# Tuning a minibinder against a bacterial aminopeptidase

The target is a bacterial aminopeptidase, an enzyme that trims residues from the amino ends of peptides. The site addressed here consists mostly of loops, with short stretches of helix and strand.

Target sequence, possibly a single domain: MLCRRSFCLLWPALVVLSACAADRAPAARKIYIVTDLEGATGVYKFAQTREPGNPLGREANEYLMHDIAAVVRGLREGGATEIVVLDGHGSQAFVPHLMEPGARYITGKPRPDVLWGLDDSFDGLVLLAHHAMMGTPDGVLHHTQSSRTENRYWYNGVESGELAQVAAVAGHYGLPPILVTGDEATCREARAFFGPACVTVPVKRGISREAAVLYPFPETRAALVEGARRAMAALPDCPTYRIATPIKAKKTYLELDEKGAPVKEATKEGTITDVLQLFSF

Starting minibinder, 90 residues: MESFPGEDELFAFYGKYADPEILDRAKSAFEQALAAASPEEAEAIIREYEFFVRKGSRLASDAKAGRLSPEQAVRNIERKARRLLAYLES

The binder meets the site with its third and fourth helices and the loop between them. All structures and outcomes here are computed, not measured, and come from a model's assessment of the predicted interface. Each trial mutates the best binder so far, called the reference, and is compared with it.

## 1. What happens with L68S and R75Y?

In the binder's loop, Leu68 rests against target Gly174, while Arg75 on helix 4 forms a salt bridge with target Asp120. By the model, the double mutant is far less likely to bind. It cannot be placed reliably, so its contacts are unknown. Lost packing, the lost charge pair or both could be responsible.

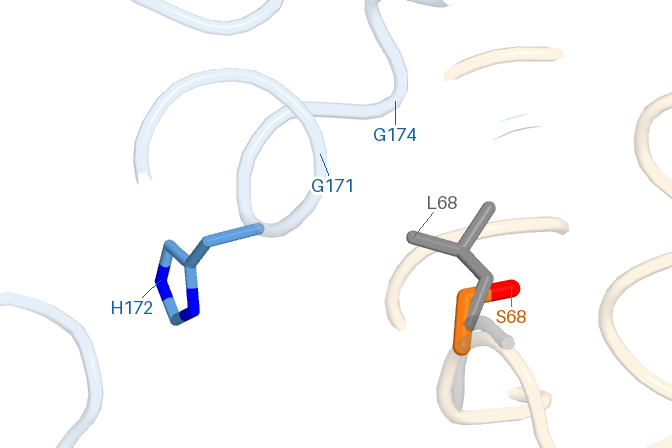
L68S overlaid on the reference pose near target Gly171, His172 and Gly174, with the old side chain gray, the new one orange and target residues blue. Only one of the repeated predictions is pictured each time, with dashes for its possible hydrogen bonds; a bond that most other predictions lack is treated as absent in the text.

## 2. What does K80R do?

Lys80, on binder helix 4, pairs with target Asp123. Swapping it for arginine is predicted to be harmful. Arg80 keeps the salt bridge and even adds packing against the same aspartate, so the contacts do not explain the setback.

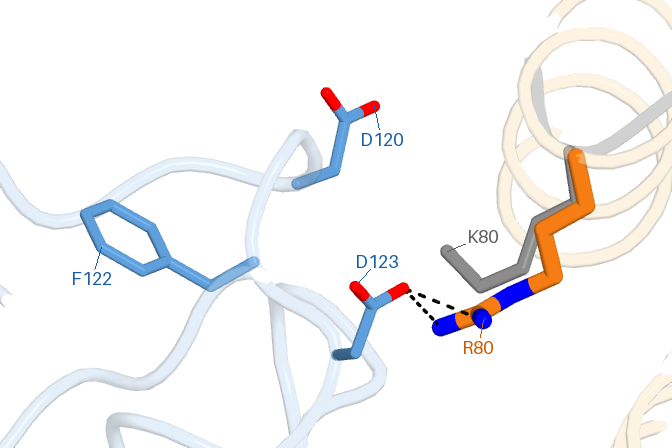
K80R beside target Asp120, Phe122 and Asp123.

## 3. How do I45D and E48L fare?

On binder helix 3, Ile45 grazes target Arg24, and Glu48 lies against target Ala27 while pairing with Arg29. The mutations are predicted to be harmless but bring no gain, so they are not kept. Leu48 retains only the Ala27 contact, while Asp45 forms a salt bridge with Arg24. One charge pair may make up for the other.

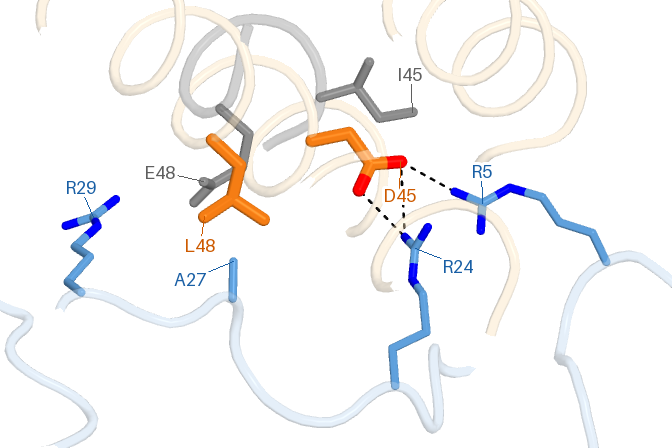
I45D and E48L with target Arg24, Ala27 and Arg29.

## 4. What comes of R58L and E89K?

Binder Arg58, on helix 3, leans on target Cys238, and Glu89, on helix 4, just brushes target Arg24. The model finds this variant less likely to bind. Lys89 stays peripheral, Leu58 makes no lasting contact, and the binder shifts, loosening its Asp62 from target Thr240. Arginine's reach may matter at position 58, though neither mutation is tested alone.

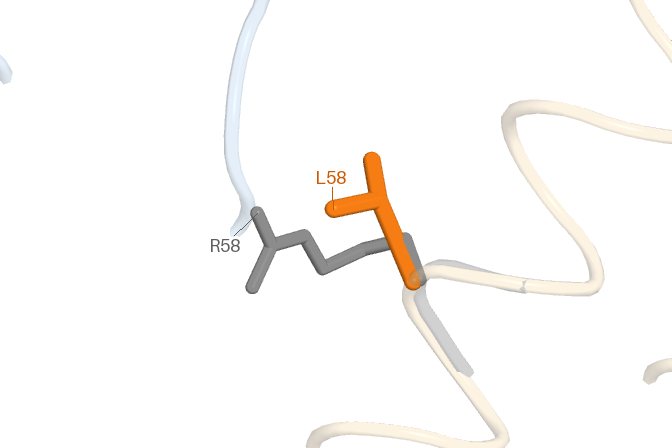
R58L, with the old binder overlaid on the new pose.

## 5. What is the effect of Q72M?

Gln72, on binder helix 4, hydrogen-bonds to the side chain and backbone of target His172. Methionine makes the design far more likely to bind, by the model, and this variant replaces the starting design as the reference. Met72 settles against target Asp120 and Tyr173. A flexible, nonpolar side chain plausibly gains more by covering this partly aromatic surface than glutamine does from hydrogen bonds that compete with water.

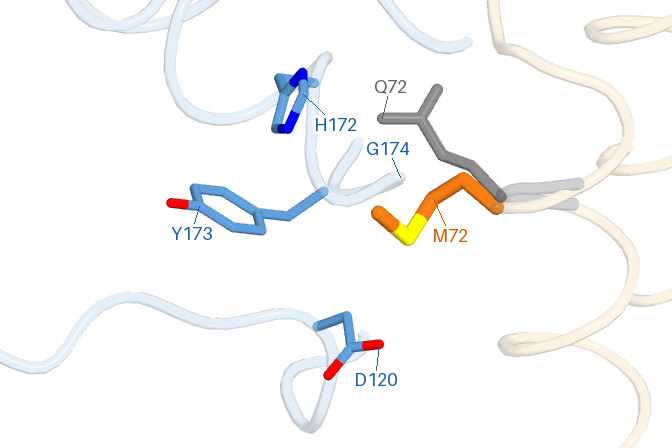
Q72M among target Asp120, His172, Tyr173 and Gly174.

## 6. What follows from R67Q and R75A?

In the reference, the binder's loop residue Arg67 only skims target Pro239, Thr240 and Arg242, while Arg75 still pairs with target Asp120. Together the mutations are predicted to be very harmful. Gln67 gains packing and a backbone hydrogen bond with Arg242, but Ala75 hardly reaches Asp120. The missing salt bridge is the likelier cause, although the two effects cannot be separated.

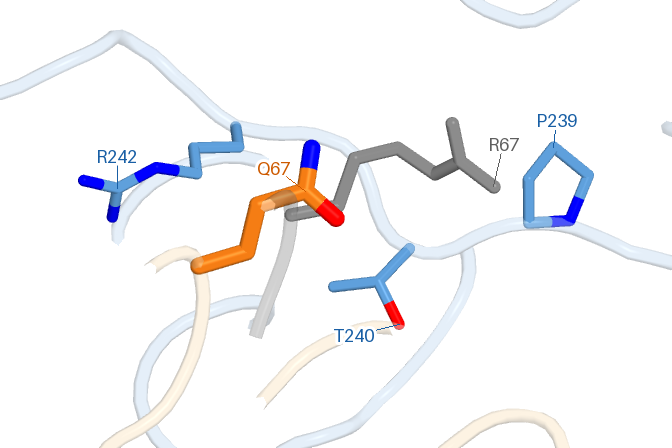
R67Q near target Pro239, Thr240 and Arg242.

## 7. How does R75K compare?

This trial changes only binder Arg75, the partner of target Asp120. Lysine is predicted to be harmless, with no real advantage, and the reference keeps arginine. Lys75 preserves the salt bridge and lies against the aspartate, suggesting that positive charge matters more here than the group carrying it.

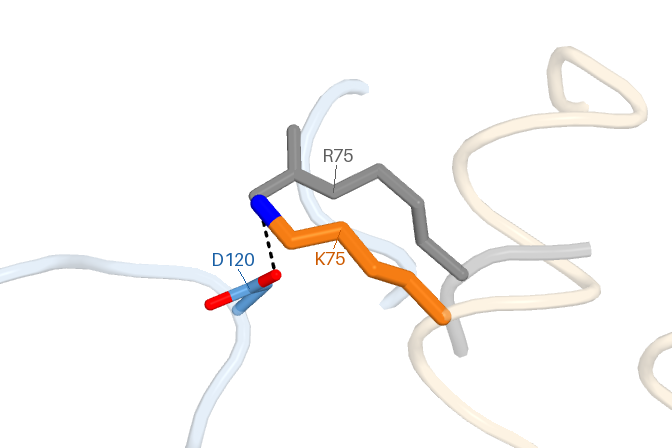
R75K next to target Asp120.

## 8. What do D62K and Y87W change?

Asp62, on binder helix 3, touches target Pro239 and hydrogen-bonds to both the backbone and side chain of Thr240. Tyr87, on helix 4, lies along target Arg24, Pro26 and Ala27. Binding becomes far less likely, by the model.

Trp87 keeps much of the tyrosine's footing, but Lys62 now pairs with target Asp120. The binder shifts, and its Arg54 loses a salt bridge to target Asp237. The charge reversal is the stronger suspect, since a lysine side chain cannot accept hydrogen bonds as aspartate does.

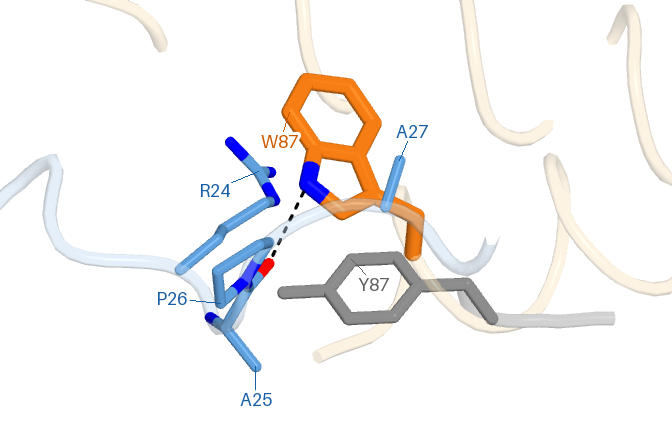
Y87W alongside target Arg24, Ala25, Pro26 and Ala27.

## 9. Where do D62R and R67P lead?

Binder Asp62 holds target Thr240, and binder Arg67 lightly touches the same target loop. The prediction is that these mutations are very harmful. Arg62 turns to target Asp120 and His172, Pro67 has no stable partner, and the pose moves again. Losing the Thr240 hydrogen bonds is a plausible cause, and proline may also constrain the binder's loop.

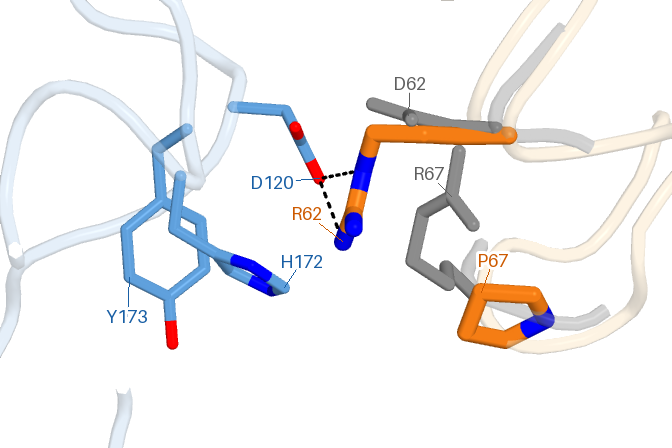
D62R and R67P with target Asp120, His172 and Tyr173, the old binder overlaid on the new pose.

## 10. What about R67D and N76P?

Binder Arg67 sits at the fringe of the interface, while Asn76, on helix 4, hydrogen-bonds to the backbone of target Tyr173. By the model, the result is much less likely to bind. Pro76 touches target Asp120 but loses that bond, Asp67 scarcely meets target Arg242, and binder Asp62 lets go of the target's Thr240 backbone. Proline cannot donate a hydrogen bond and tends to disrupt helices, either of which could contribute.

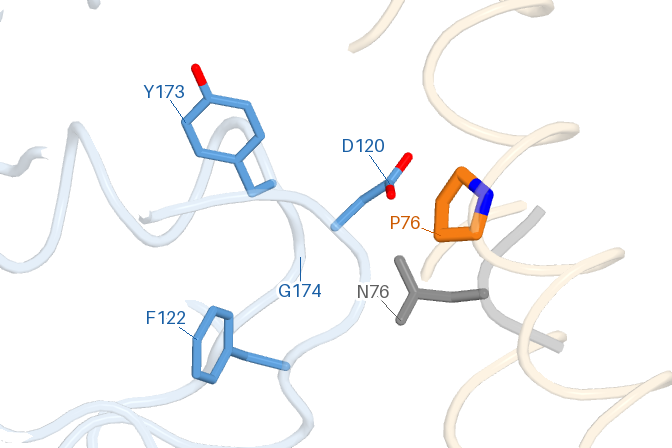
N76P amid target Asp120, Phe122, Tyr173 and Gly174.

## 11. How do D62V and R75Y play out?

Binder Asp62 and Arg75 engage target Thr240 and Asp120, respectively. Replacing both is predicted to be strongly harmful. In a shifted pose, Val62 only grazes Asp120 and Tyr75 finds no consistent contact. Neither new side chain is charged, and the design probably suffers from giving up polar anchors on both helices.

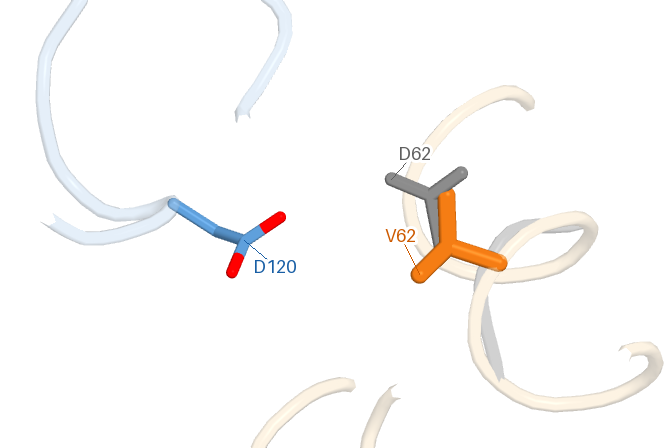
D62V near target Asp120, with the old binder overlaid on the new pose.

## 12. What results from K55R and R79Q?

Lys55, on binder helix 3, rests on target Leu235 and Pro236. Arg79, on helix 4, pairs with target Asp120 and touches Ser121. The combination is predicted to be helpful, and both mutations join the reference.

Arg55 fits against target Pro176 and Pro236 and hydrogen-bonds to the backbones of Leu235 and Cys238. Gln79 trades the salt bridge for a hydrogen bond to the Asp120 backbone. Arginine's ability to reach several carbonyls at once may explain the gain, but either mutation could be responsible.

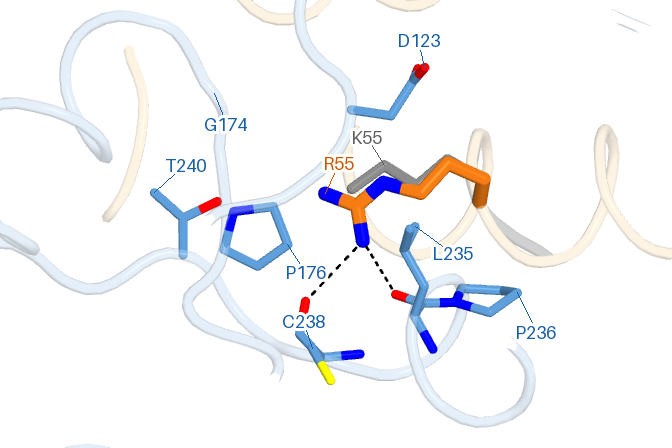
K55R with target Pro176, Leu235, Pro236 and Cys238.

## 13. What does N76E bring?

Binder Asn76 hydrogen-bonds to the backbone of target Tyr173. With glutamate there, the model rates the design far less likely to bind. Glu76 merely brushes target Gly174, and binder Asp62, Arg67 and Leu68 lose packing. Glutamate suits helices but, like proline, has no side-chain donor, which points to the lost hydrogen bond. Repulsion from target Asp120 may add to the cost.

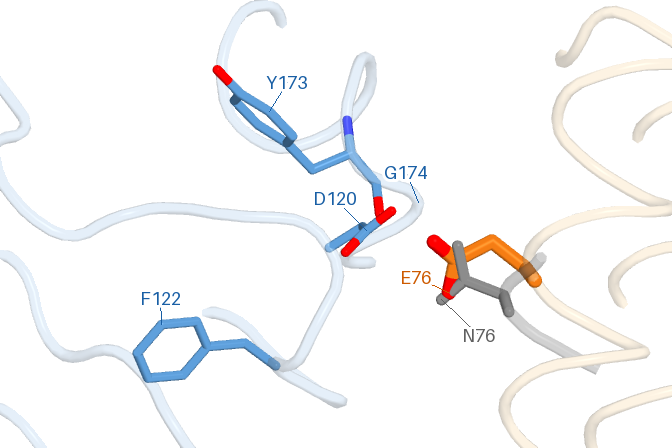
N76E near target Asp120, Phe122, Tyr173 and Gly174.

## 14. How does the design respond to F51W and R67K?

Phe51, on binder helix 3, sits against target Arg29 and Pro236, and binder Arg67 now rests on target Thr240. This variant is more likely to bind, by the model, and becomes the reference. Trp51 keeps both contacts and adds target Leu235, while Lys67 makes only glancing ones. The larger ring probably covers more nonpolar surface, though its contribution is not isolated.

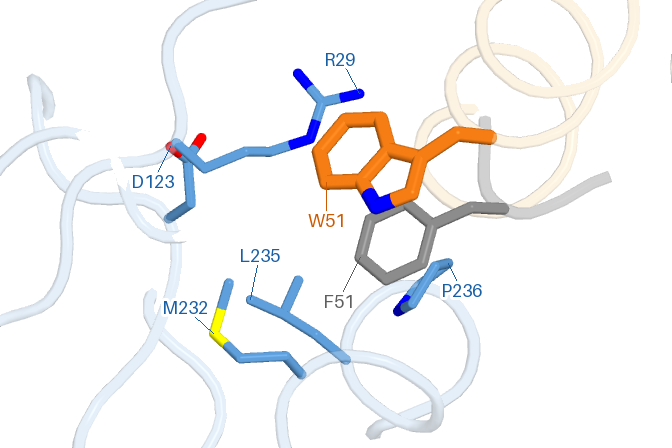
F51W with target Arg29, Leu235 and Pro236.

## What this target wants from a binder

The best design carries F51W, K55R, R67K, Q72M and R79Q. Its interface is confidently predicted, and by the model it is far more likely to bind than the starting design.

Final sequence: MESFPGEDELFAFYGKYADPEILDRAKSAFEQALAAASPEEAEAIIREYEWFVRRGSRLASDAKAGKLSPEMAVRNIEQKARRLLAYLES

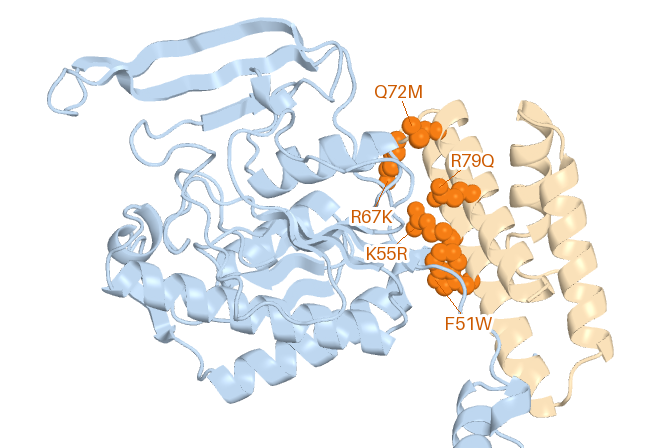
The final complex, with the target pale blue, the binder pale orange and the side chains that differ from the start as orange spheres.

On binder helix 4, the predictions favor methionine at 72, against target His172 and Tyr173, the one gain traced to a single mutation. They also favor asparagine at 76, bonded to the target backbone, and a positive charge at 75, either arginine or lysine, facing target Asp120. Binder Lys80 and Arg83 pair with target Asp123, and binder Tyr87 covers the target loop from Arg24 to Ala27.

On helix 3, they favor aspartate at 62 for target Thr240, along with a large aromatic at 51 and arginines at 54, 55 and 58 around target Leu235 to Pro239. This evidence is softer, because it comes from paired mutations or from contacts alone. Binder Lys67 and Gln79 likewise arrive with partners, so their own worth is unknown.

The changes to avoid, by the model, are glutamate at 76 and arginine at 80. Judging from paired mutations, proline at 76, a basic or nonpolar residue at 62, an uncharged one at 75, leucine at 58 and serine at 68 are also suspect.